The target was a TATA-binding protein interacting (TIP20) domain-containing protein from Strongyloidea, possibly a single domain of a larger chain. The site lay near its amino terminus, on a mostly helical surface where leucine, isoleucine and methionine side chains were interspersed with polar and charged ones.

Target sequence: MHHDIRLLSYLMLMKLAMLCPNQLVQRLDKICESLKDMHHDIRLLSYLMLMKLALLCPNQLVQRLDKICESLKTQLQIKPKTNAVKQEIDKQDELKRAVIRVVLALQKIPDAERHQQLADVAAMMRSSAELRALTEIVQRDAMRTFAAGDVPMETI

Starting minibinder, 66 residues: NEEEREYEELIDFIEELFEAAKKKVRKRMREGRDPEAARRELEELEERQRKFRAKRKAFREEARRA

In silico complex, binder last:
Amino acid sequence: MHHDIRLLSYLMLMKLAMLCPNQLVQRLDKICESLKDMHHDIRLLSYLMLMKLALLCPNQLVQRLDKICESLKTQLQIKPKTNAVKQEIDKQDELKRAVIRVVLALQKIPDAERHQQLADVAAMMRSSAELRALTEIVQRDAMRTFAAGDVPMETI
Amino acid sequence: NEEEREYEELIDFIEELFEAAKKKVRKRMREGRDPEAARRELEELEERQRKFRAKRKAFREEARRA
Repeated sequence: MHHDIRLLSYLMLMKLAMLCPNQLVQRLDKICESLKDMHHDIRLLSYLMLMKLALLCPNQLVQRLDKICESLKTQLQIKPKTNAVKQEIDKQDELKRAVIRVVLALQKIPDAERHQQLADVAAMMRSSAELRALTEIVQRDAMRTFAAGDVPMETI
Repeated sequence: NEEEREYEELIDFIEELFEAAKKKVRKRMREGRDPEAARRELEELEERQRKFRAKRKAFREEARRA
């Protein structure tokens, strides 16, 4: 019961975010806590909500930048286990791409270069061939996905 | 318990967001350049809200049977 309802609720938050960004900010601290949720889908939706809020309400995200960047770094540092199955690898890659989207959105806020926490995450993204490749995928898909508003709508 | 209280608070917040979104769209329908597009958006919001409530009720019923 609680996971299905919670997932449905997070999907509704995503769909309503563009219409009510100032109201969504009221849950920003809860969204940041959800970056550590036990469920993959909740973590993913939480990163995507942060990406949207970085574009819509950047000053609110700056106030929480230490906590956000700590989660971004932690997720980017996760290595697949030697015997990980394809599904686990794909899920980790999906989360890393969402994290990269958050970093790219945060880099567009005013005076972004003055925040050392963000500079550290950006340097981490450039530090490995894996993260550079994922960044290229995200940037290519952002040109198409941003125009299409590509969120899985059928999950509801 | 605490998890159930958090879910109820989240559900109440979603309902408040639906009402805020509908209020904005109703304003655009009265004052905007394209009231027919705003009307369709309002109808979509109302349908989405109805489906959210129905799906939530279905999940509660399935959990009660388990």

All structures and binding effects described here were computed rather than measured, and however plausible, they remain predictions.

The binder's first helix laid Tyr7, Leu10, Ile11, Phe13, Ile14, Leu17, Phe18 and Ala21 along the site. Its second helix added Leu45, Arg48, Phe52, Lys55, Phe59 and Ala63. Each variant was made from, and compared with, the best design so far, called the parent.

Applied to the starting design, Y7A+F59Y was predicted to be binding-neutral. Binder Tyr7 had rested against target His2 and Arg6 and hydrogen-bonded to the His2 backbone; alanine exchanged these interactions for a contact with target Ile5. Binder Tyr59 kept the phenylalanine's target partners, Asp4, Ile5 and Leu8. Elsewhere, binder Glu9 formed a salt bridge with target Lys30, but the changes brought no net benefit and the parent was retained.

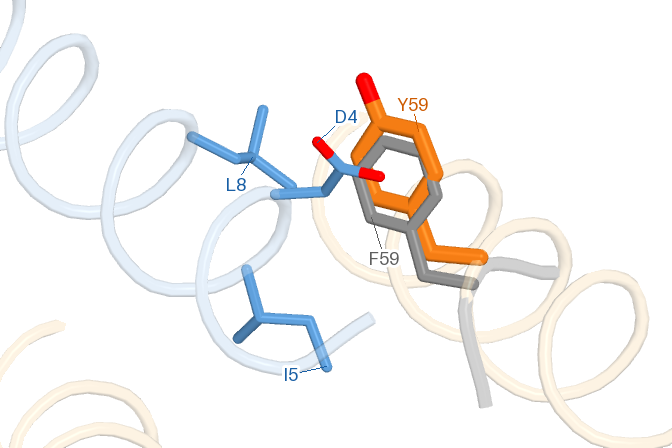
Binder substitution F59Y, with the old side chain in gray, the new one in orange, and target Asp4, Ile5 and Leu8 in blue. The close-ups each come from a single predicted structure, whose polar contacts are dashed; the discussion ignores those that don't recur across predictions.

With F59Y alone, the modelled binder appeared to bind the target about as tightly as the parent. Tyrosine, which adds only a hydroxyl to the ring, stayed against target Asp4 and Ile5 but lost Leu8. That contact seemed dispensable, and the substitution was not kept.

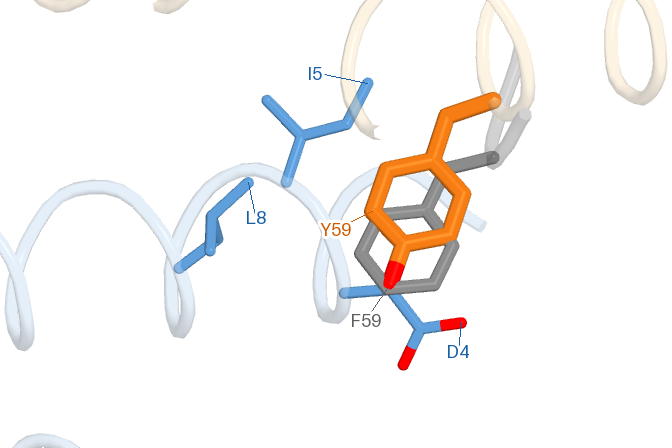
Binder substitution F59Y beside target Asp4, Ile5 and Leu8.

K27G+F52H yielded a binder predicted to grip the target about as firmly as the parent. Binder position 27 had no lasting target contact as either residue. Binder Phe52 had lain against target Leu8 and Met12, whereas histidine kept Leu8 and hydrogen-bonded to Ser9. A polar interaction may thus have compensated for lost nonpolar packing. The parent was unchanged.

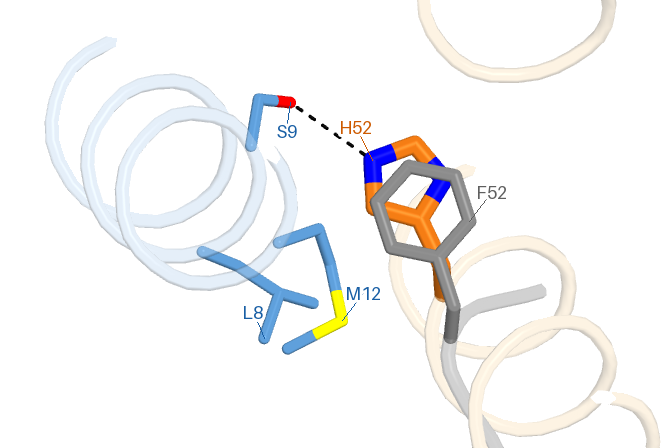
Binder substitution F52H with target Leu8, Ser9 and Met12.

L10I+A20Q left the design a weaker binder in the prediction and was discarded. At binder position 10, isoleucine kept target Ser9 and Tyr10 but met Leu13 in place of Arg27. Binder Ala20 had grazed target Cys20 and Gln23, and the longer glutamine only brushed Gln23. Isoleucine branches closer to the backbone than leucine and may have fitted less well, although neither substitution was tested alone.

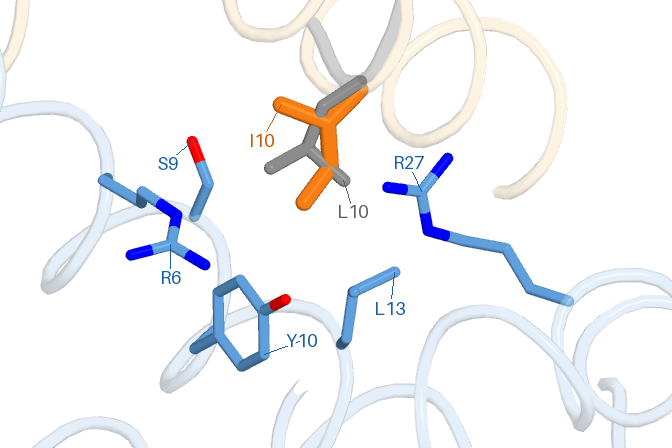
Binder substitution L10I among target Arg6, Ser9, Tyr10, Leu13 and Arg27.

With K24R+E41D, the binder was expected to bind less tightly. Binder Arg24 preserved the lysine's hydrogen bond to the backbone of target Leu19 and added one to Gln23. Shortening binder Glu41 to aspartate removed a marginal contact with the same leucine. These contacts did not readily explain the decline, though aspartate's low helix propensity may have contributed. Neither substitution was retained.

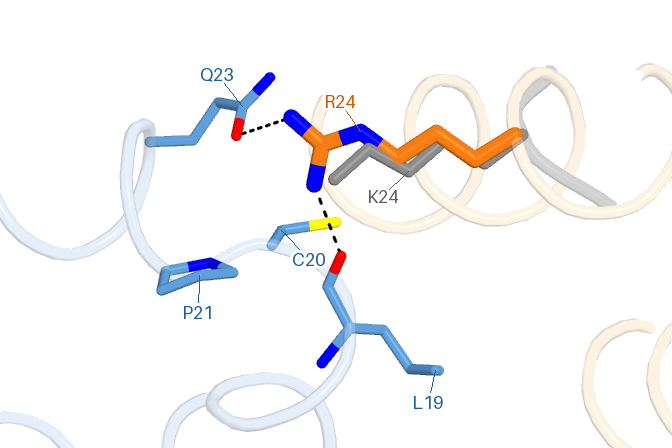
Binder substitution K24R near target Leu19, Cys20, Pro21 and Gln23.

The predicted affinity conferred by F52Q trailed that of the parent. Glutamine gave up the ring's packing against target Leu8 and Met12 and only skimmed Ser9. Binder Arg48 also lost target Met12, and binder Phe59 lost target Asp4 and Leu8. A flexible polar side chain apparently seated the second helix less well than a ring did, and Phe52 stayed.

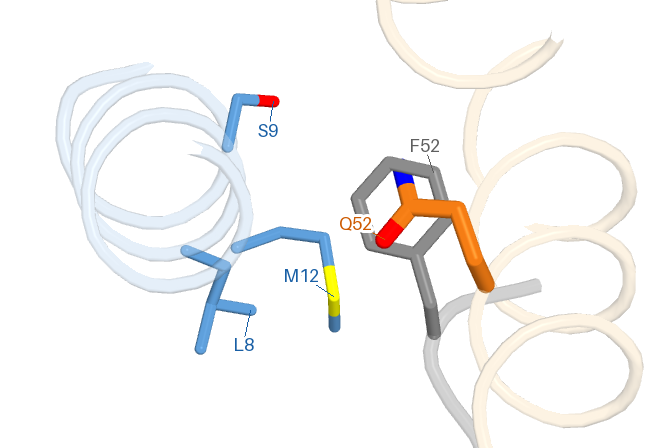
Binder substitution F52Q with target Leu8, Ser9 and Met12.

Applied to the parent by itself, F52H was binding-neutral in the calculation. Histidine maintained contact with target Leu8 and Met12 while hydrogen-bonding to Ser9. The contrast with glutamine suggested that this position tolerated polarity provided that a flat ring still covered Leu8. Because the variant only matched the parent, it did not replace it.

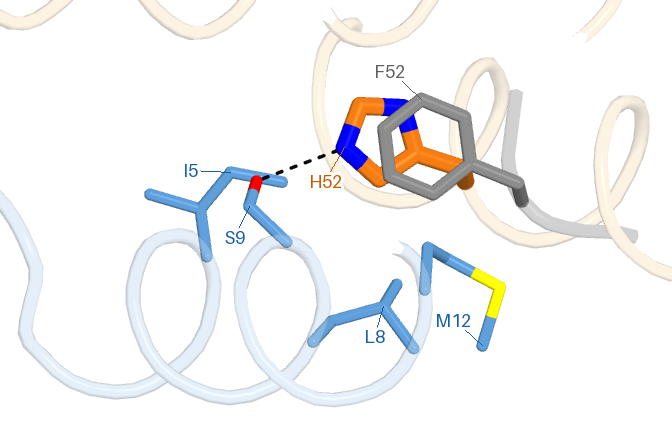
Binder substitution F52H among target Ile5, Leu8, Ser9 and Met12.

With E6S+F18I, the modelled binder appeared to bind far less tightly, and the pair was dropped. The variant could not be placed reliably on the target, so its contacts were unknown. In the parent, Glu6 had scarcely reached target Lys30, whereas Phe18 had covered target Met12 and Leu16. Loss of that aromatic packing was the likelier cause, but the paired substitution could not establish it.

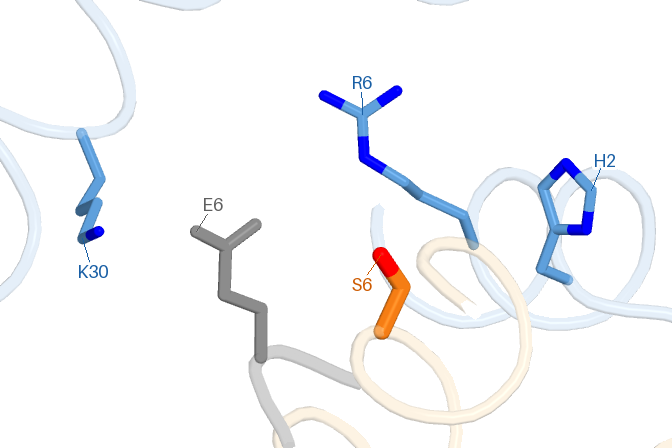
Binder substitution E6S, with the variant superimposed on the parent's pose, near target His2, Arg6 and Lys30.

L10W+L45F yielded a binder predicted to grip the target far less firmly, again without a dependable bound arrangement. Binder Leu10 had fitted among target Ser9, Tyr10 and Arg27, and binder Leu45 had touched target Leu19. Both replacements were bulkier, and either could have prevented the helices from settling onto the site. Both leucines were kept.

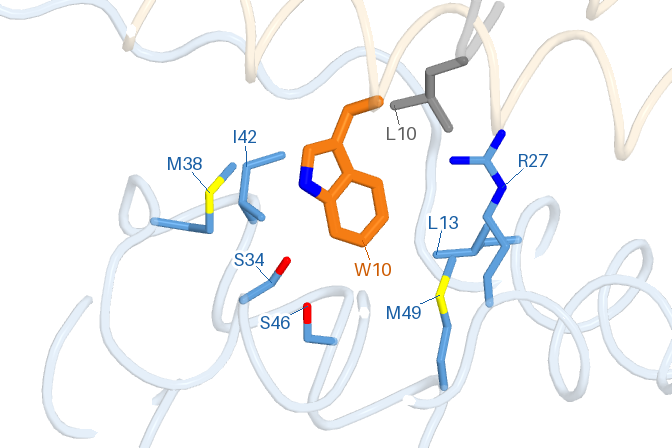
Binder substitution L10W with target residues including Leu13, Arg27, Ser34 and Met38.

L45V left the design, by prediction, about as good a binder as before. The shorter valine only grazed target Leu19, against which leucine had packed. Close contact from binder position 45 therefore seemed to contribute little, and the parent stood.

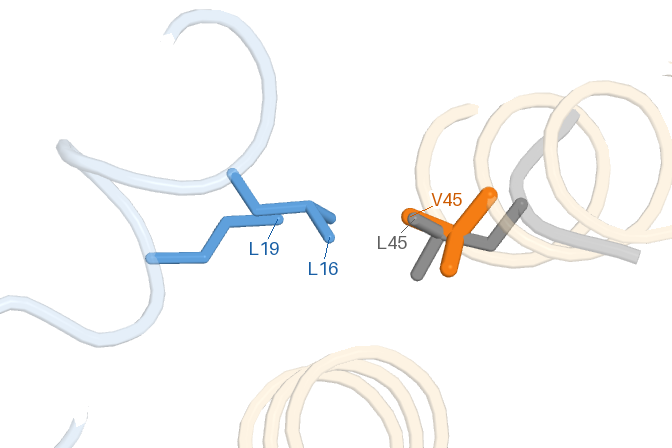
Binder substitution L45V beside target Leu16 and Leu19.

With F13Q, the binder was expected to bind less tightly. Binder Phe13 had spanned target Leu13, Gln26 and Arg27; glutamine retained only Arg27, to which it also hydrogen-bonded. Nearby, binder Leu17 exchanged target Leu16 for Leu24. The new bond probably could not repay the loss of a broad nonpolar surface, since polar groups must give up bonds to water in order to pair. The substitution was rejected.

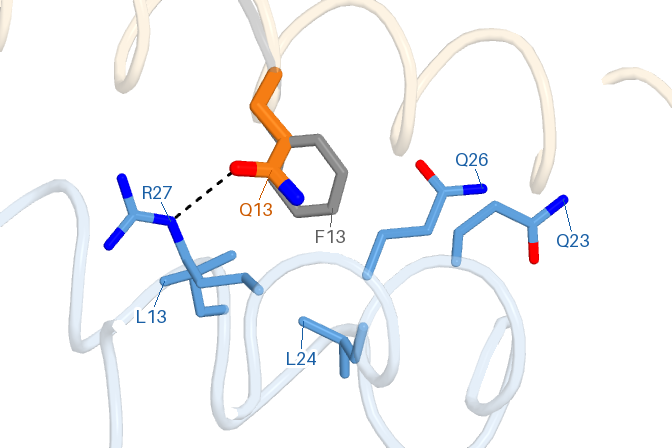
Binder substitution F13Q among target Leu13, Gln23, Leu24, Gln26 and Arg27.

The computed affinity conferred by F13T also trailed that of the parent. Threonine reached only target Arg27, and binder Leu45 lost its contact with target Leu19. Polar residues of two different shapes had now lost target Leu13 and Gln26, which suggested that the ring's reach across them mattered. Phe13 was retained.

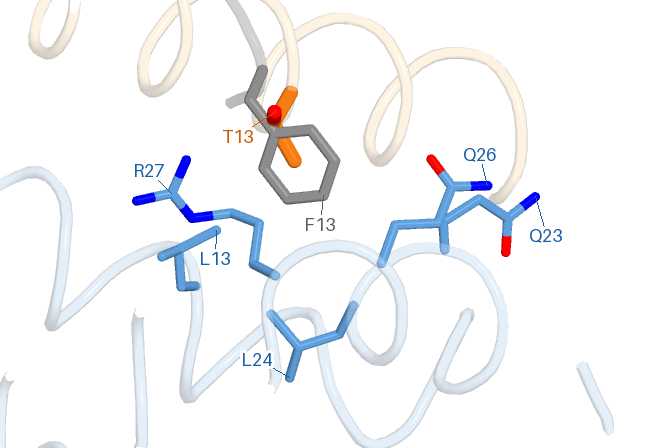
Binder substitution F13T among target Leu13, Gln23, Leu24, Gln26 and Arg27.

Applied alone to the parent, Y7A was predicted to be binding-neutral and was not carried forward. Alanine lost the tyrosine's packing and its hydrogen bond to the backbone of target His2, leaving only faint contacts with target Ile5 and Arg6. That so large a truncation cost so little implied that tyrosine made little net contribution.

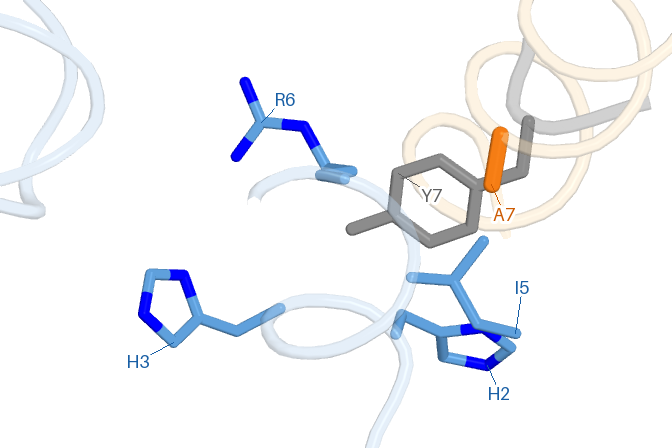
Binder substitution Y7A near target His2, His3, Ile5 and Arg6.

With A20S+F52H, the modelled binder appeared to bind the target more tightly, and this variant became the parent. Binder Ser20 hydrogen-bonded to target Gln23, which alanine had only brushed. Binder His52 kept target Leu8, relinquished Met12 and bonded to Ser9. Other contacts shifted as well: binder Val25 reached target Leu19, for example, while binder Leu10 lost target Arg27 and binder Ile14 lost target Met12. Since F52H alone had been neutral, the gain plausibly came from Ser20 or from the two substitutions acting together; A20S was not tested separately.

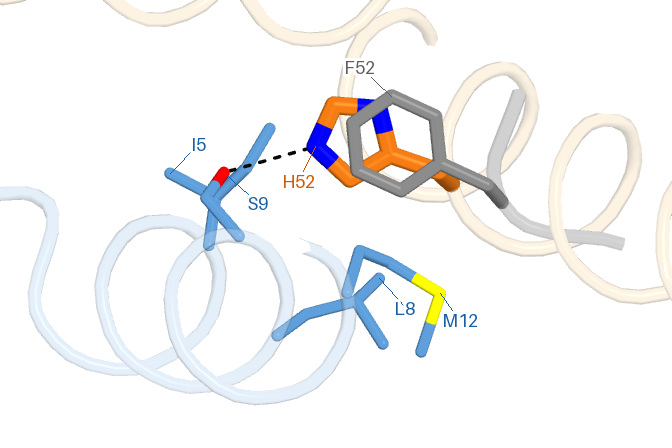
Binder substitution F52H with target Ile5, Leu8, Ser9 and Met12.

F59Y yielded a binder predicted to grip the target about as firmly as the new parent. In this background binder Phe59 lay against target His2, and tyrosine extended the contact to Met1 and Ile5. The wider footprint brought no evident advantage, perhaps because a chain end offers a mobile surface, and Phe59 remained.

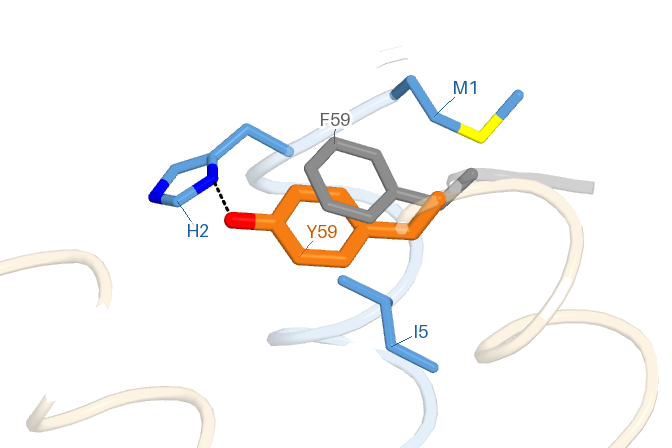
Binder substitution F59Y beside target Met1, His2 and Ile5.

L10M+L17I left the design a far weaker binder in the prediction, with no trustworthy placement on the target. Binder Leu10 had contacted target Ser9 and Tyr10, and binder Leu17 had nestled among target Leu16, Cys20 and Gln23. Both substitutions preserved hydrophobicity and approximate size, so side-chain shape or flexibility probably mattered at one or both positions. The pair was discarded.

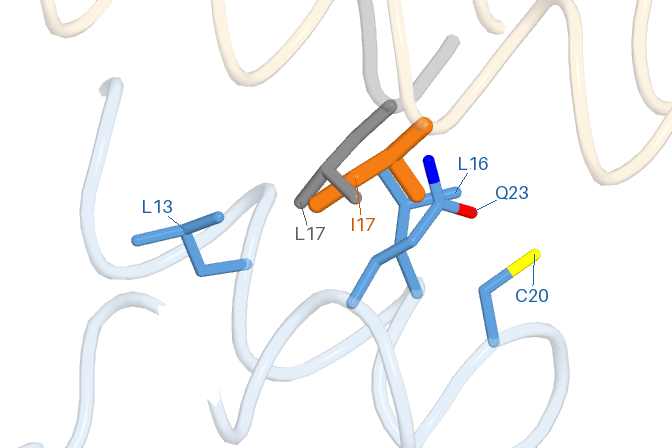
Binder substitution L17I among target Leu13, Leu16, Cys20 and Gln23.

With Y7I, the binder was expected to bind far more tightly, and the variant became the parent. Before the substitution, binder Tyr7 had touched target His2 and Ile5 but no longer made its original hydrogen bond. Isoleucine engaged both residues and Arg6 as well. Along the same helix, binder Leu10, Ile11 and Ile14 regained target Arg27, Ile5 and Met12, respectively. A compact branched side chain may have let the whole helix sit closer than tyrosine allowed, while supplying packing that alanine, in the earlier background, had been too small to provide.

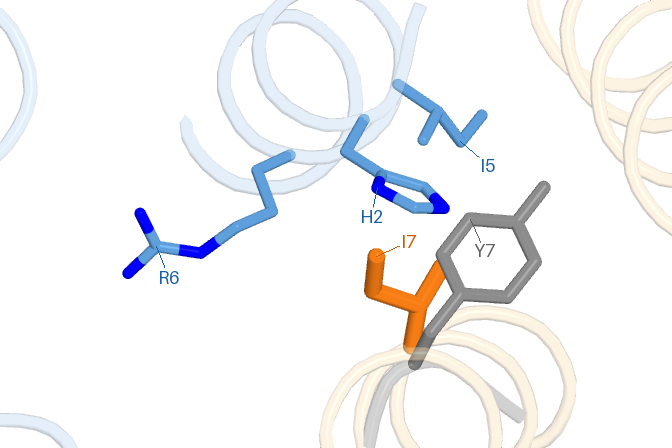
Binder substitution Y7I with target His2, Ile5 and Arg6.

The predicted affinity conferred by F59Y roughly equalled that of this parent. Tyrosine added target Met1 to the phenylalanine's contacts with His2 and Ile5. Binder Lys51 gained target Leu8, while binder Ile7 lost target Ile5. As in the other backgrounds, the hydroxyl offered no net gain and was not adopted.

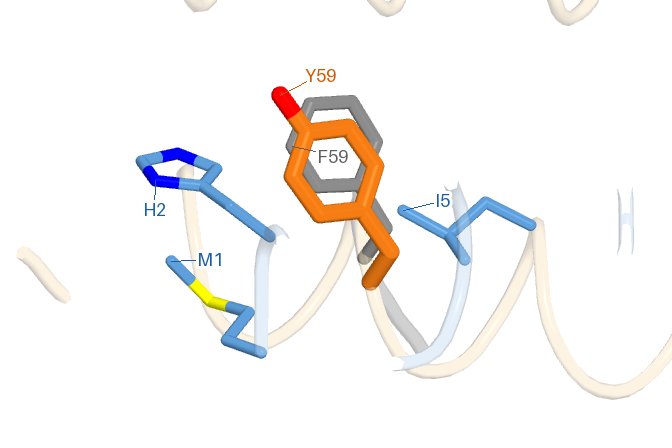
Binder substitution F59Y near target Met1, His2 and Ile5.

The best design overall thus carried Y7I+A20S+F52H. It was predicted to bind far better than the starting design, and its interface was modelled with confidence.

Final sequence: NEEEREIEELIDFIEELFESAKKKVRKRMREGRDPEAARRELEELEERQRKHRAKRKAFREEARRA

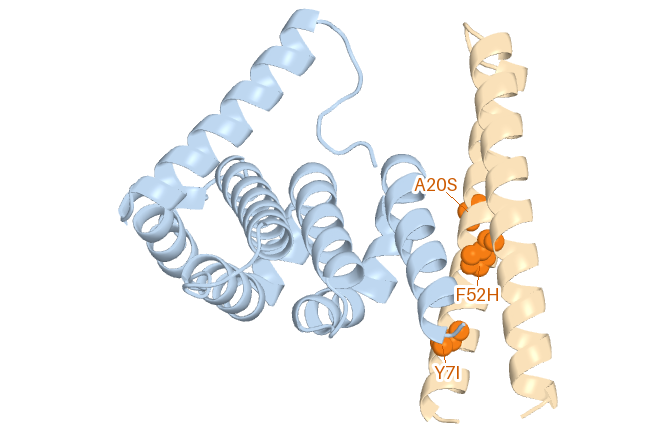
The final complex, with the target in pale blue, the binder in pale orange, and the side chains introduced by Y7I+A20S+F52H as orange spheres.

Taken together, the predictions favored a closely fitted nonpolar face on the binder's first helix. This face had a compact isoleucine at position 7 against target His2, Ile5 and Arg6, and an aromatic ring at position 13 across target Leu13, Gln26 and Arg27. Binder Leu10, Leu17 and Phe18 were best left unchanged, although the evidence for each came from paired substitutions. Binder Ile11 and Ile14 completed the face but were never varied.

Polar groups were favored where they supplemented this packing: a small serine at binder position 20 bonding to target Gln23, together with a histidine at position 52 that bonded to target Ser9 while still covering Leu8. Binder position 45 tolerated valine, and position 59 accepted either phenylalanine or tyrosine. The predictions disfavored replacing the ring at binder position 13 with glutamine or threonine, or that at 52 with glutamine. They most strongly disfavored the pairs that enlarged positions 10 and 45, reshaped 10 and 17, or changed 18 along with 6. An added hydrogen bond was not enough by itself to improve predicted binding, least of all when it came at the expense of nonpolar packing.